A protein surface that mixes greasy side chains with charges of both signs poses a double problem: a partner must shield the hydrocarbon from water without stranding the charges beside it. The target here, the Shewanellaceae anti-anti-sigma factor MlaB of the ABC phospholipid uptake system, offers such a surface, largely on helices. The binder is an antibody Fv, with residues numbered sequentially along each chain. All structures and binding effects are predicted from modelled interfaces, and none is measured.

Target sequence: MASFNEHANQCNLSGRLSATEVKSLWSQRTQILSSDIQQLNLSRLEFADSAGVAFLLELLAIQRTLNPNFKLVAPAAQLEKLIALYDLEKFFESKGDA

Starting design: VH: QVQLQESGPGLVKPSETLSLTCTVSGGSMNDGLYAWGWIRQPPGKGLEWIGSITYRGSTSYNPSLKSRVTISVDTSKNQFSLKMNSMTAADTAVYYCARVNLRVKDYSLVLVPNVIAYWGQGTLVTVSS VL: QSALTQPPSVSGAPGQRVAISCTGSSAYISPDNPVHWYQQLPRTAPKLLIYGNSRRPSGVPDRFSGSQSGTSASLVITGLQPEDEADYFCQSTDKNTDAVVFGTGTKVTVL

Structure prediction before any mutation:
């Protein structure tokens, strides 16, 4: 299960983001993050597969439509390996703002 | 703020090739979440997608125009261009360049054209002898 | 024969409600394939009005709203104003070709 917890202009994503979670979340993807969120912190995301990474890229694309400074930050070790495998490092930042 | 400006000839003879350039200002083209697109509109008619190109050179074309259209990009000049071969009177239209927001296709790592928030002002191209 | 069909025209008096339909197949409109709307004032470029079926960019009045159900989308203008007289286009992406497709366009006339 994936959990999105917003605090001020930041959101923390925790849990798991696999094809199962993505299928249940996809139709609501434009409503997952409030429009004022500037960062999605991934340090507590324990697991993602290729569908999970695709969903994160979709959230990035959606949020940047009118918010060009939005970032995906602090991927955990499992996600970092997957990002490197797919050559997607340019879409993520290794540190978020405190 | 990103701004887009079309440039090129306003008159093209039948059977010749149209060549248009779009100059991007107020931002870099080096972003994987965008593509750079061309749309046209014949006078008094609707909008027709021509195609787009990403900064790395990946293209998406309208299948009905693909055989005579080439879109290219030069990120060092912050420009992208349209070539359309074998122009006819039916190709008379206002031509727009645009920045196209991409989205993910079907839970995959493939990005496809989605929505167009930034349009150039358009340039009329007339095909006439 | 267009991928996305709109009525050619709709009209209303100031203050009234008008609705514009956009219909297609599931290759063009579905819960996973959003519809966007553009307003085009005379002799100007189109302007993004609604994106992602129902979201308004900054600066678009809340009397404009959008929705999607099944293979149809709708743009609704409430409190119609004289400045709303324009052409309106829906747009999506063809799932089979990845090409952008535009609707046939609707002229809104304010009586």
């Amino acid at each position: 299960m994936a959990s999105f917890n917003e605090h001020a202009n930041q959101c923390n994503l925790s849990g798991r983001l696999s094809a199962t979670e993505v299928k249940s979340l996809w139709s609501q993807r434009t409503q997952i993050l409030s429009s004022d969120i500037q960062q999605l912190n991934l340090s507590r995301l324990e697991f993602a597969d290729s569908a999970g990474v695709a969903f994160l890229l979709e959230l990035l694309a959606i949020q940047r439509t009118l918010n060009p400074n939005f970032k995906l930050v602090a991927p955990a070790a499992q996600l970092e390996k997957l990002i490197a495998l797919y050559d997607l490092e340019k879409f993520f930042e290794s540190k978020g703002d405190a | 703020q990103v701004q887009l400006q079309e440039s090129g000839p306003g008159l093209v003879k039948p059977s010749e090739t149209l060549s248009l350039t779009c100059t991007v200002s107020g931002g870099s083209m080096n972003d994987g979440l965008y593509a750079w697109g061309w749309i046209r509109q014949p006078p008094g008619k609707g909008l027709e997608w021509i195609g787009s190109i990403t900064y790395r050179g990946s293209t998406s074309y309208n299948p009905s125009l693909k055989s005579r259209v080439t879109i290219s990009v030069d990120t060092s000049k912050n420009q992208f261009s349209l070539k359309m071969n074998s122009m006819t009177a039916a190709d008379t239209a206002v031509y727009y360049c645009a920045r196209v927001n991409l989205r993910v296709k079907d839970y995959s790592l493939v990005l496809v054209p989605n929505v167009i928030a930034y349009w150039g002002q358009g340039t009329l191209v007339t095909v006439s002898s | 024969q267009s991928a996305l069909t709109q009525p050619p025209s709709v009209s209303g008096a100031p203050g009234q409600r008008v609705a514009i339909s956009c219909t297609g197949s599931s290759a063009y409109i579905s819960p996973d394939n959003p519809v966007h709307w553009y307003q085009q004032l005379p002799r100007t470029a189109p302007k993004l009005l609604i994106y992602g079926n129902s979201r308004r960019p900054s600066g678009v009045p809340d009397r404009f709203s959008g929705s999607q159900s099944g293979t149809s989308a709708s743009l609704v203008i409430t409190g119609l104003q004289p400045e709303d007289e324009a052409d309106y286009f829906c747009q999506s992406t063809d799932k089979n070709t990845d090409a952008v497709v535009f609707g046939t366009g609707t002229k809104v006339t304010v009586l």

At the outset, heavy Val104, Tyr107 and Leu109 of CDR-H3 cover a mostly nonpolar patch around target Trp26 and Ala54. Heavy Leu33 lies against target Leu60, Ala61, Arg64 and Phe91, while the light chain meets target Arg29, Thr30, Thr65 and Leu66.

## Mutant 1

Heavy Leu109Ser + light Pro34Lys: predicted binding deteriorates sharply versus the starting design, which remains the running best. Heavy Leu109 nestles against target Val53, Ala54, Tyr86 and Leu88, and light Pro34 grazes target Arg29. The mutant cannot be placed reliably, so its contacts are unknown. Serine probably uncovers a hydrophobic patch and lysine may repel the arginine, but the two effects cannot be separated.

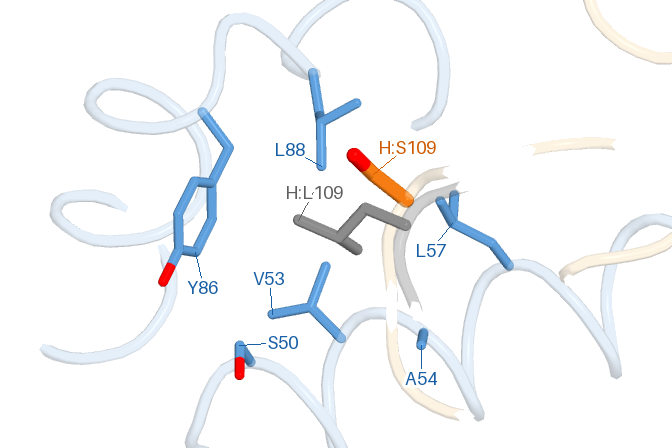
Heavy Leu109Ser, laid onto the earlier design's pose near target Val53, Ala54, Tyr86 and Leu88, with the old side chain gray, the new one orange and target residues blue. Only one of the repeated predictions is pictured each time, with dashes for its possible hydrogen bonds; the text counts only contacts that most of the models share.

## Mutant 2

Heavy Gly32Asn, in CDR-H1, is predicted to disfavor binding. Glycine only brushes target Phe91, whereas asparagine rests against it, and hydrogen bonds appear from heavy Tyr55 to target Lys90 and from the light Gly52 backbone to target Thr30. These gains do not explain the decline; the loop may need glycine's conformational freedom.

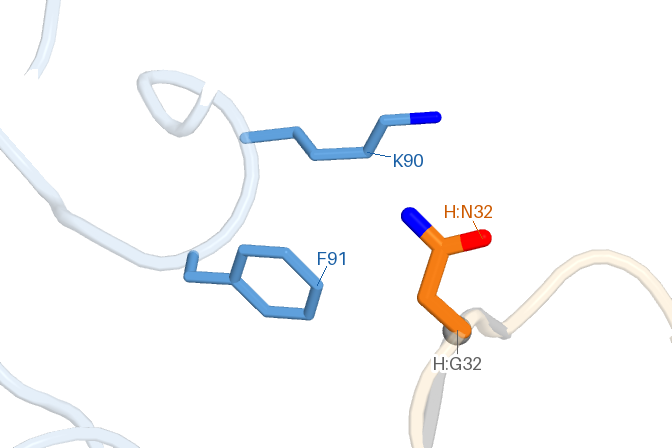
Heavy Gly32Asn beside target Lys90 and Phe91.

## Mutant 3

For heavy Tyr34Glu + light Pro34Asp, the predicted change in binding is an increase, and both mutations enter the running best. Light Asp34 forms a salt bridge with target Arg29, which proline merely skirted. Heavy Glu34 makes no lasting contact, giving up tyrosine's faint touch on target Arg64. Elsewhere, heavy Arg103 pairs with target Glu58 and the light Pro31 backbone bonds to target Arg29, though heavy Leu33 leaves target Arg64. Better charge pairing is a plausible cause, but neither mutation is tested alone.

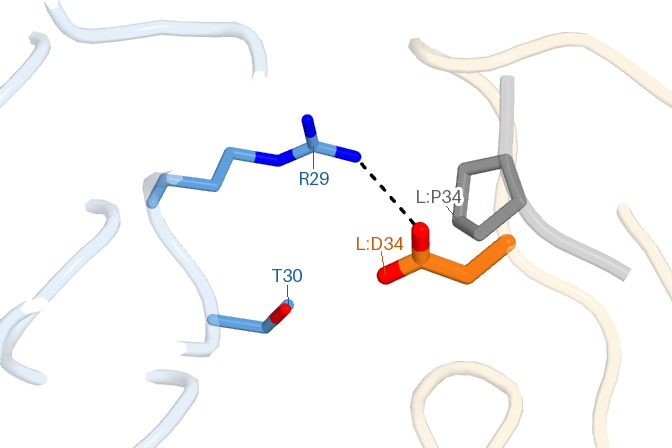
Light Pro34Asp near target Arg29 and Thr30.

## Mutant 4

Heavy Gly32Ile is computed to bind more weakly than the running best. Isoleucine presses against target Phe91, a seemingly natural partner, but heavy Leu109 loses target Leu88. Since polar and nonpolar replacements both fare worse, the difficulty is probably having a side chain here at all.

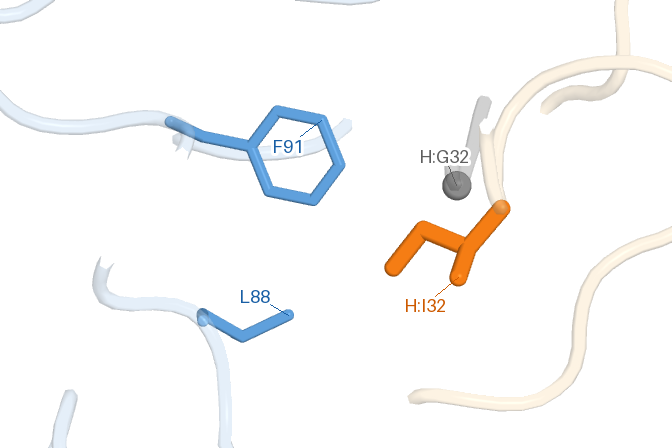
Heavy Gly32Ile beside target Leu88 and Phe91.

## Mutant 5

Engineered into the running best, light Ser30Asp roughly preserves predicted binding and is not retained. Neither residue engages the target steadily, so the new charge has no evident partner. The backbone hydrogen bond from light Pro31 to target Arg29 disappears at no apparent cost.

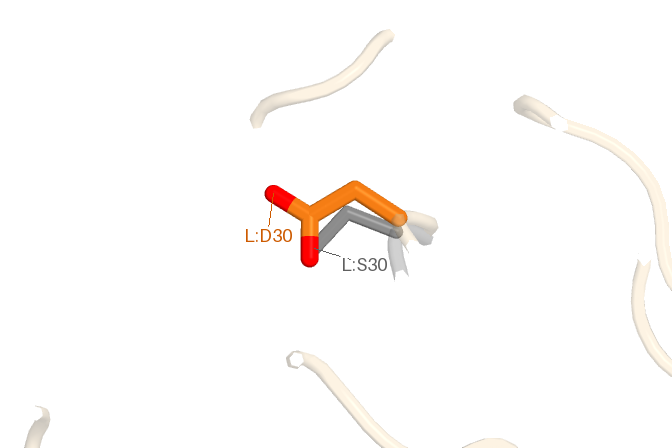
Light Ser30Asp, with no target residue close enough to draw.

## Mutant 6

The heavy Val104Ala + heavy Val115Asn variant loses much of its predicted affinity. Heavy Val104 fits among target Trp26, Ala54, Leu57 and Glu58; alanine keeps the backbone hydrogen bond to Glu58 but otherwise reaches only Ala54. Heavy Arg103 also lies less closely against that glutamate. Heavy position 115 just skims target Thr65 either way, so a cavity left at 104 is the likelier cause.

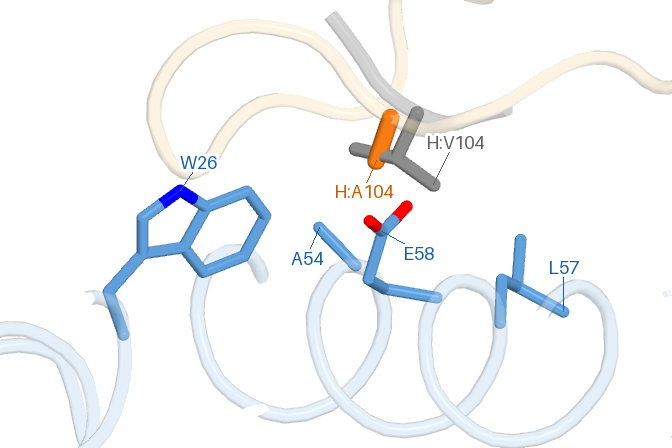
Heavy Val104Ala among target Trp26, Ala54, Leu57 and Glu58.

## Mutant 7

Light Asp34Ser + light Tyr51Ser: modelled binding falls below the running best. The salt bridge from light Asp34 to target Arg29 goes, as does the broad contact of light Tyr51 with target Thr65 and Leu66; the serines scarcely reach those residues. Heavy Arg103 also loses its salt bridge to target Glu58. New contacts from heavy Asn101 to target Thr65 and light Arg55 to target Leu66 apparently cannot compensate. Either mutation could be responsible.

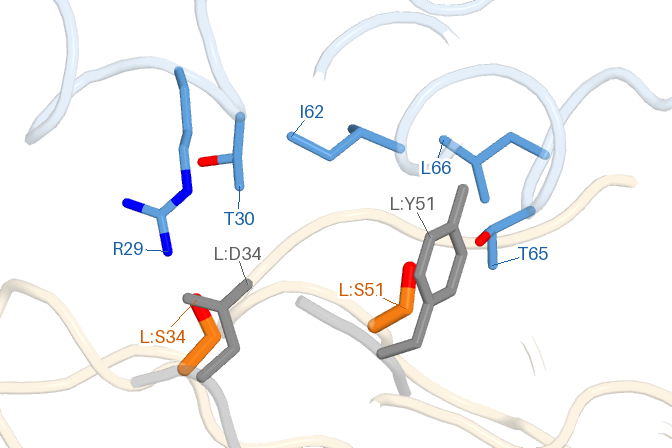
Light Tyr51Ser + light Asp34Ser near target Arg29, Thr30, Ile62, Thr65 and Leu66.

## Mutant 8

Heavy Val115Asn + light Pro57Leu is predicted to favor binding, and the pair is carried forward. Heavy Asn115 remains marginal to target Thr65, and light Leu57 actually touches target Leu66 less than proline does. The gain may be indirect: light Tyr51 now lies against target Ile62 and hydrogen bonds to its backbone. Credit cannot be divided, but the tolerance of heavy Asn115 here points further to heavy Val104Ala as the liability in mutant 6.

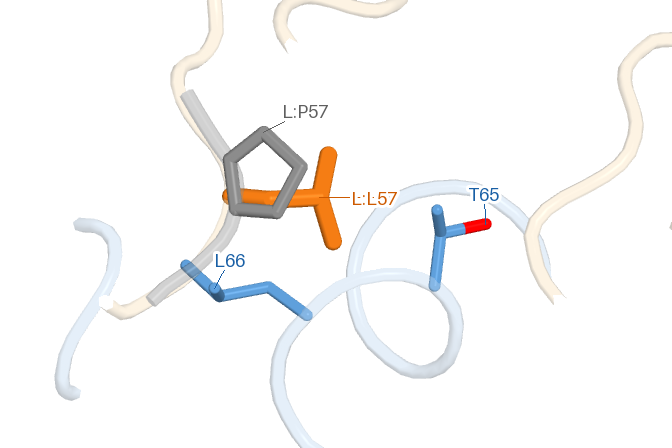
Light Pro57Leu beside target Thr65 and Leu66.

## Mutant 9

The computed effect of heavy Asn114His + light Ser30Asp is a large decrease in binding. Neither position holds a steady target contact before or after, although heavy Tyr107 slips off target Lys23. Because light Ser30Asp was neutral earlier, suspicion falls on the histidine, which may disturb the shape of CDR-H3.

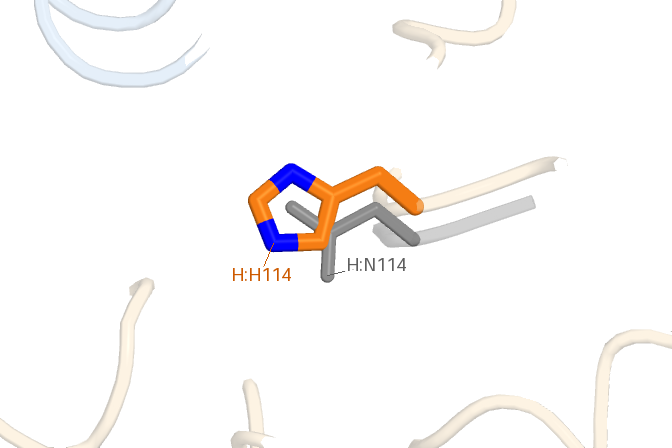
Heavy Asn114His, with no target residue within drawing range.

## Mutant 10

Against the running best, heavy Gly32Ile + heavy Asn101Asp is weaker in predicted binding. Isoleucine again leans on target Phe91, and aspartate turns a glancing contact with target Thr65 into a hydrogen bond. Other contacts form, including heavy Asp31 with target Phe91, while heavy Tyr55 loses its hydrogen bond to target Lys90. The result agrees with the earlier cost of replacing heavy Gly32, without isolating it.

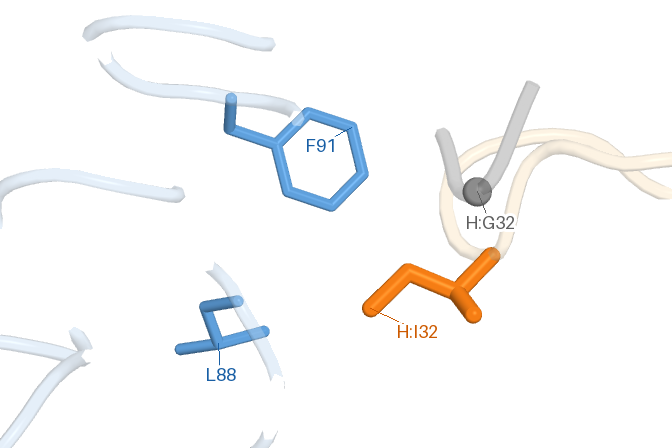
Heavy Gly32Ile next to target Leu88 and Phe91.

## Mutant 11

Introduced into the running best, heavy Thr54Ser + heavy Asn101Asp is expected to loosen binding. Heavy position 54 stays clear of the target, and heavy Asp101 again bonds to target Thr65, so the contacts do not explain the loss. Stripping water from a carboxylate may cost more than a bond to a neutral hydroxyl repays, though the serine could also contribute.

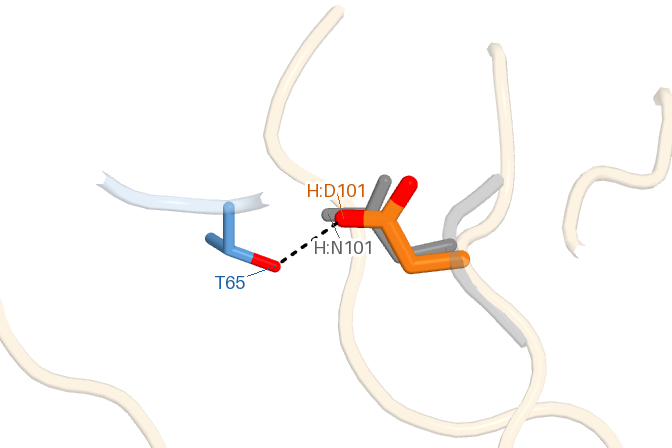
Heavy Asn101Asp beside target Thr65.

## Mutant 12

The heavy Asn114His + light Leu57Pro variant suffers a large loss of predicted affinity. The restored proline regains target Leu66, but light Tyr51 gives up its hold on target Ile62, reversing the change seen in mutant 8. Heavy His114 still has no target partner. Both mutants carrying it fall steeply, which suggests a structural role for heavy Asn114.

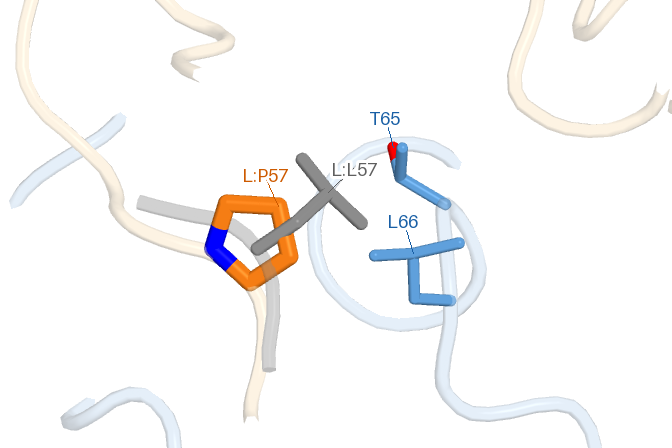
Light Leu57Pro near target Thr65 and Leu66.

## Mutant 13

Heavy Leu33Tyr + heavy Arg103His: predicted binding declines from the running best. Tyrosine keeps leucine's contacts, adds target Arg64 and Leu57, and hydrogen bonds to the Leu57 backbone. Histidine removes a positive charge near target Arg29 but trades the salt bridge with target Glu58 for a hydrogen bond. Heavy Glu34 pairs with target Arg64, while heavy Val104 loses target Ala54 and light Asp34 nears the like charge of Glu58. Crowding by the tyrosine or loss of the arginine's ion pair could explain the result.

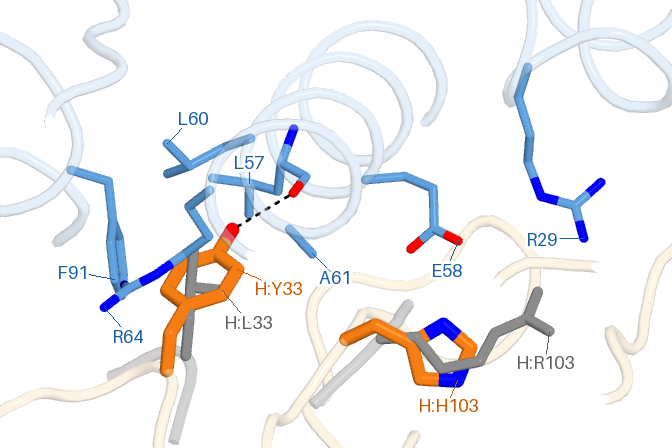
Heavy Leu33Tyr + heavy Arg103His with target Arg29, Leu57, Glu58, Leu60, Ala61, Arg64 and Phe91.

## Mutant 14

Heavy Tyr107Leu + light Arg56Lys has an essentially neutral influence on modelled binding, and the running best stands. Leucine retains tyrosine's contacts with target Val22 and Trp26, though not Lys23, and heavy Val104 loses target Trp26. Light position 56 stays at the fringe of target Leu66. Nonpolar bulk seems to suffice at heavy 107, unless the mutations offset each other.

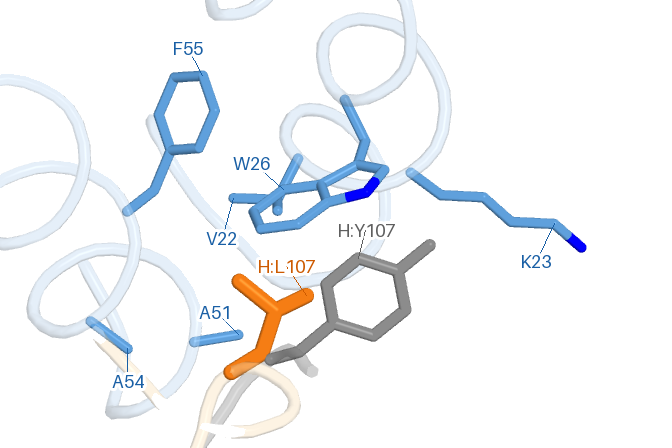
Heavy Tyr107Leu near target Val22, Lys23 and Trp26.

## Mutant 15

For heavy Ser108Arg + light Asn33Phe, the prediction is a decrease in binding. Despite their size, the new side chains only graze target Ala54 and Arg29, respectively, as the old ones do. Light Asp34 approaches target Glu58, but it also does so in the neutral mutant 14, so the contacts leave this loss unexplained.

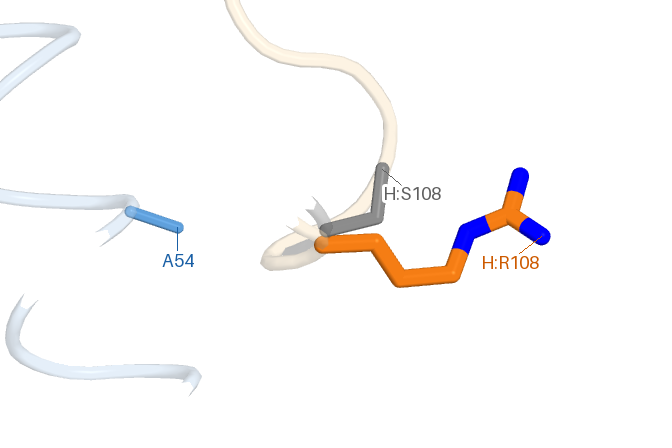
Heavy Ser108Arg beside target Ala54.

## Mutant 16

Heavy Asp106Asn is predicted to bind more strongly than the running best, and replaces it. Both residues only brush target Trp26, but heavy Arg103 now settles against target Glu58 and Ile62, and the light Gly52 backbone bonds to target Thr30. Removing an unpaired charge near a nonpolar surface, with little change of shape, may let the loop seat better.

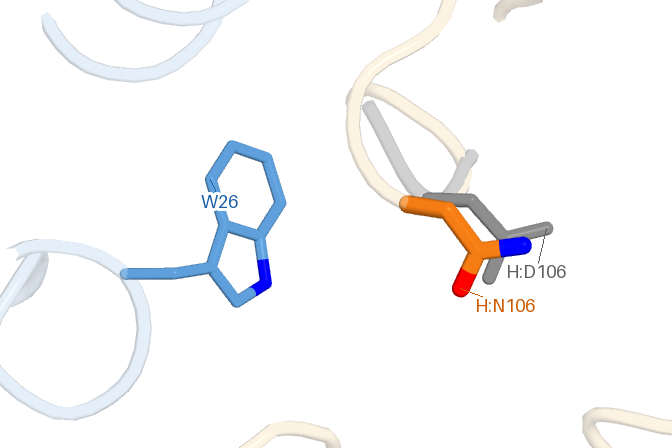
Heavy Asp106Asn beside target Trp26.

## Mutant 17

Built into the running best, heavy Leu33Val greatly loosens predicted binding. Valine still touches target Leu60, Ala61 and Phe91 and adds Arg64, and nearby heavy residues gain contacts with target Leu88, Lys90 and Phe91. However, heavy Arg103 parts from target Glu58, breaking their salt bridge. The shorter, branched side chain may shift how the heavy chain sits.

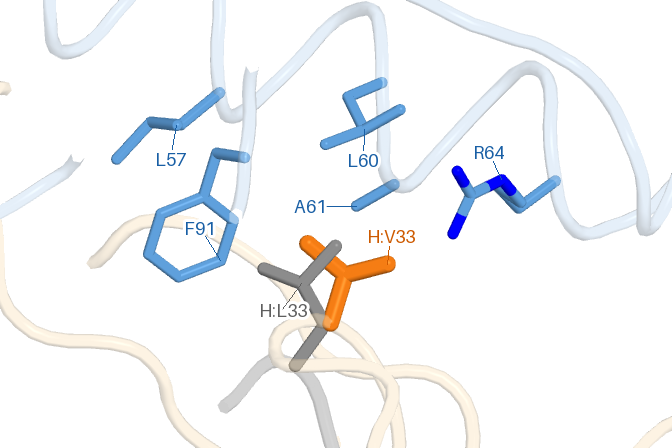
Heavy Leu33Val among target Leu57, Leu60, Ala61, Arg64 and Phe91.

## What the site asks of a binder

The best design is mutant 16, with a confidently modelled interface and far better predicted binding than the start. It carries heavy Tyr34Glu + Asp106Asn + Val115Asn and light Pro34Asp + Pro57Leu.

Final design: VH: QVQLQESGPGLVKPSETLSLTCTVSGGSMNDGLEAWGWIRQPPGKGLEWIGSITYRGSTSYNPSLKSRVTISVDTSKNQFSLKMNSMTAADTAVYYCARVNLRVKNYSLVLVPNNIAYWGQGTLVTVSS VL: QSALTQPPSVSGAPGQRVAISCTGSSAYISPDNDVHWYQQLPRTAPKLLIYGNSRRLSGVPDRFSGSQSGTSASLVITGLQPEDEADYFCQSTDKNTDAVVFGTGTKVTVL

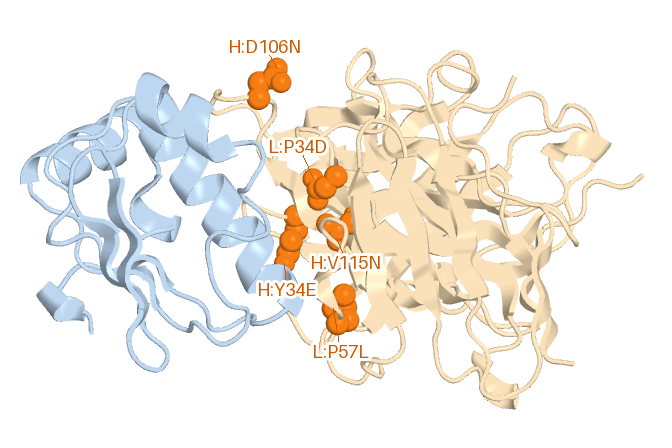
The whole final complex, with the target pale blue, the binder pale orange and side chains that differ from the start as orange spheres.

The predictions favor well-fitted hydrophobic side chains: leucine at heavy 33 against target Leu60, Ala61 and Phe91, valine at heavy 104 between target Trp26 and Leu57, and leucine at heavy 109 against target Val53, Ala54 and Tyr86. Heavy 107 appears to accept tyrosine or leucine over target Val22 and Trp26, and light Tyr51 covers target Ile62, Thr65 and Leu66. Of these preferences, only the one at heavy 33 rests on a single mutation.

Charges are favored where they have an opposite partner, as light Asp34 has in target Arg29 and heavy Arg103 in target Glu58, while heavy 106 does better as a neutral amide. Hydrogen bonds from light Arg55 to target Thr30, Leu33 and Gln63 complete the edge, though that residue is never varied.

The predictions argue against shrinking the hydrophobic anchors or replacing heavy Gly32 and, less directly, against histidine at heavy 114 or aspartate at heavy 101. Added contacts alone are a poor guide here, since several mutants gain them and still lose predicted affinity.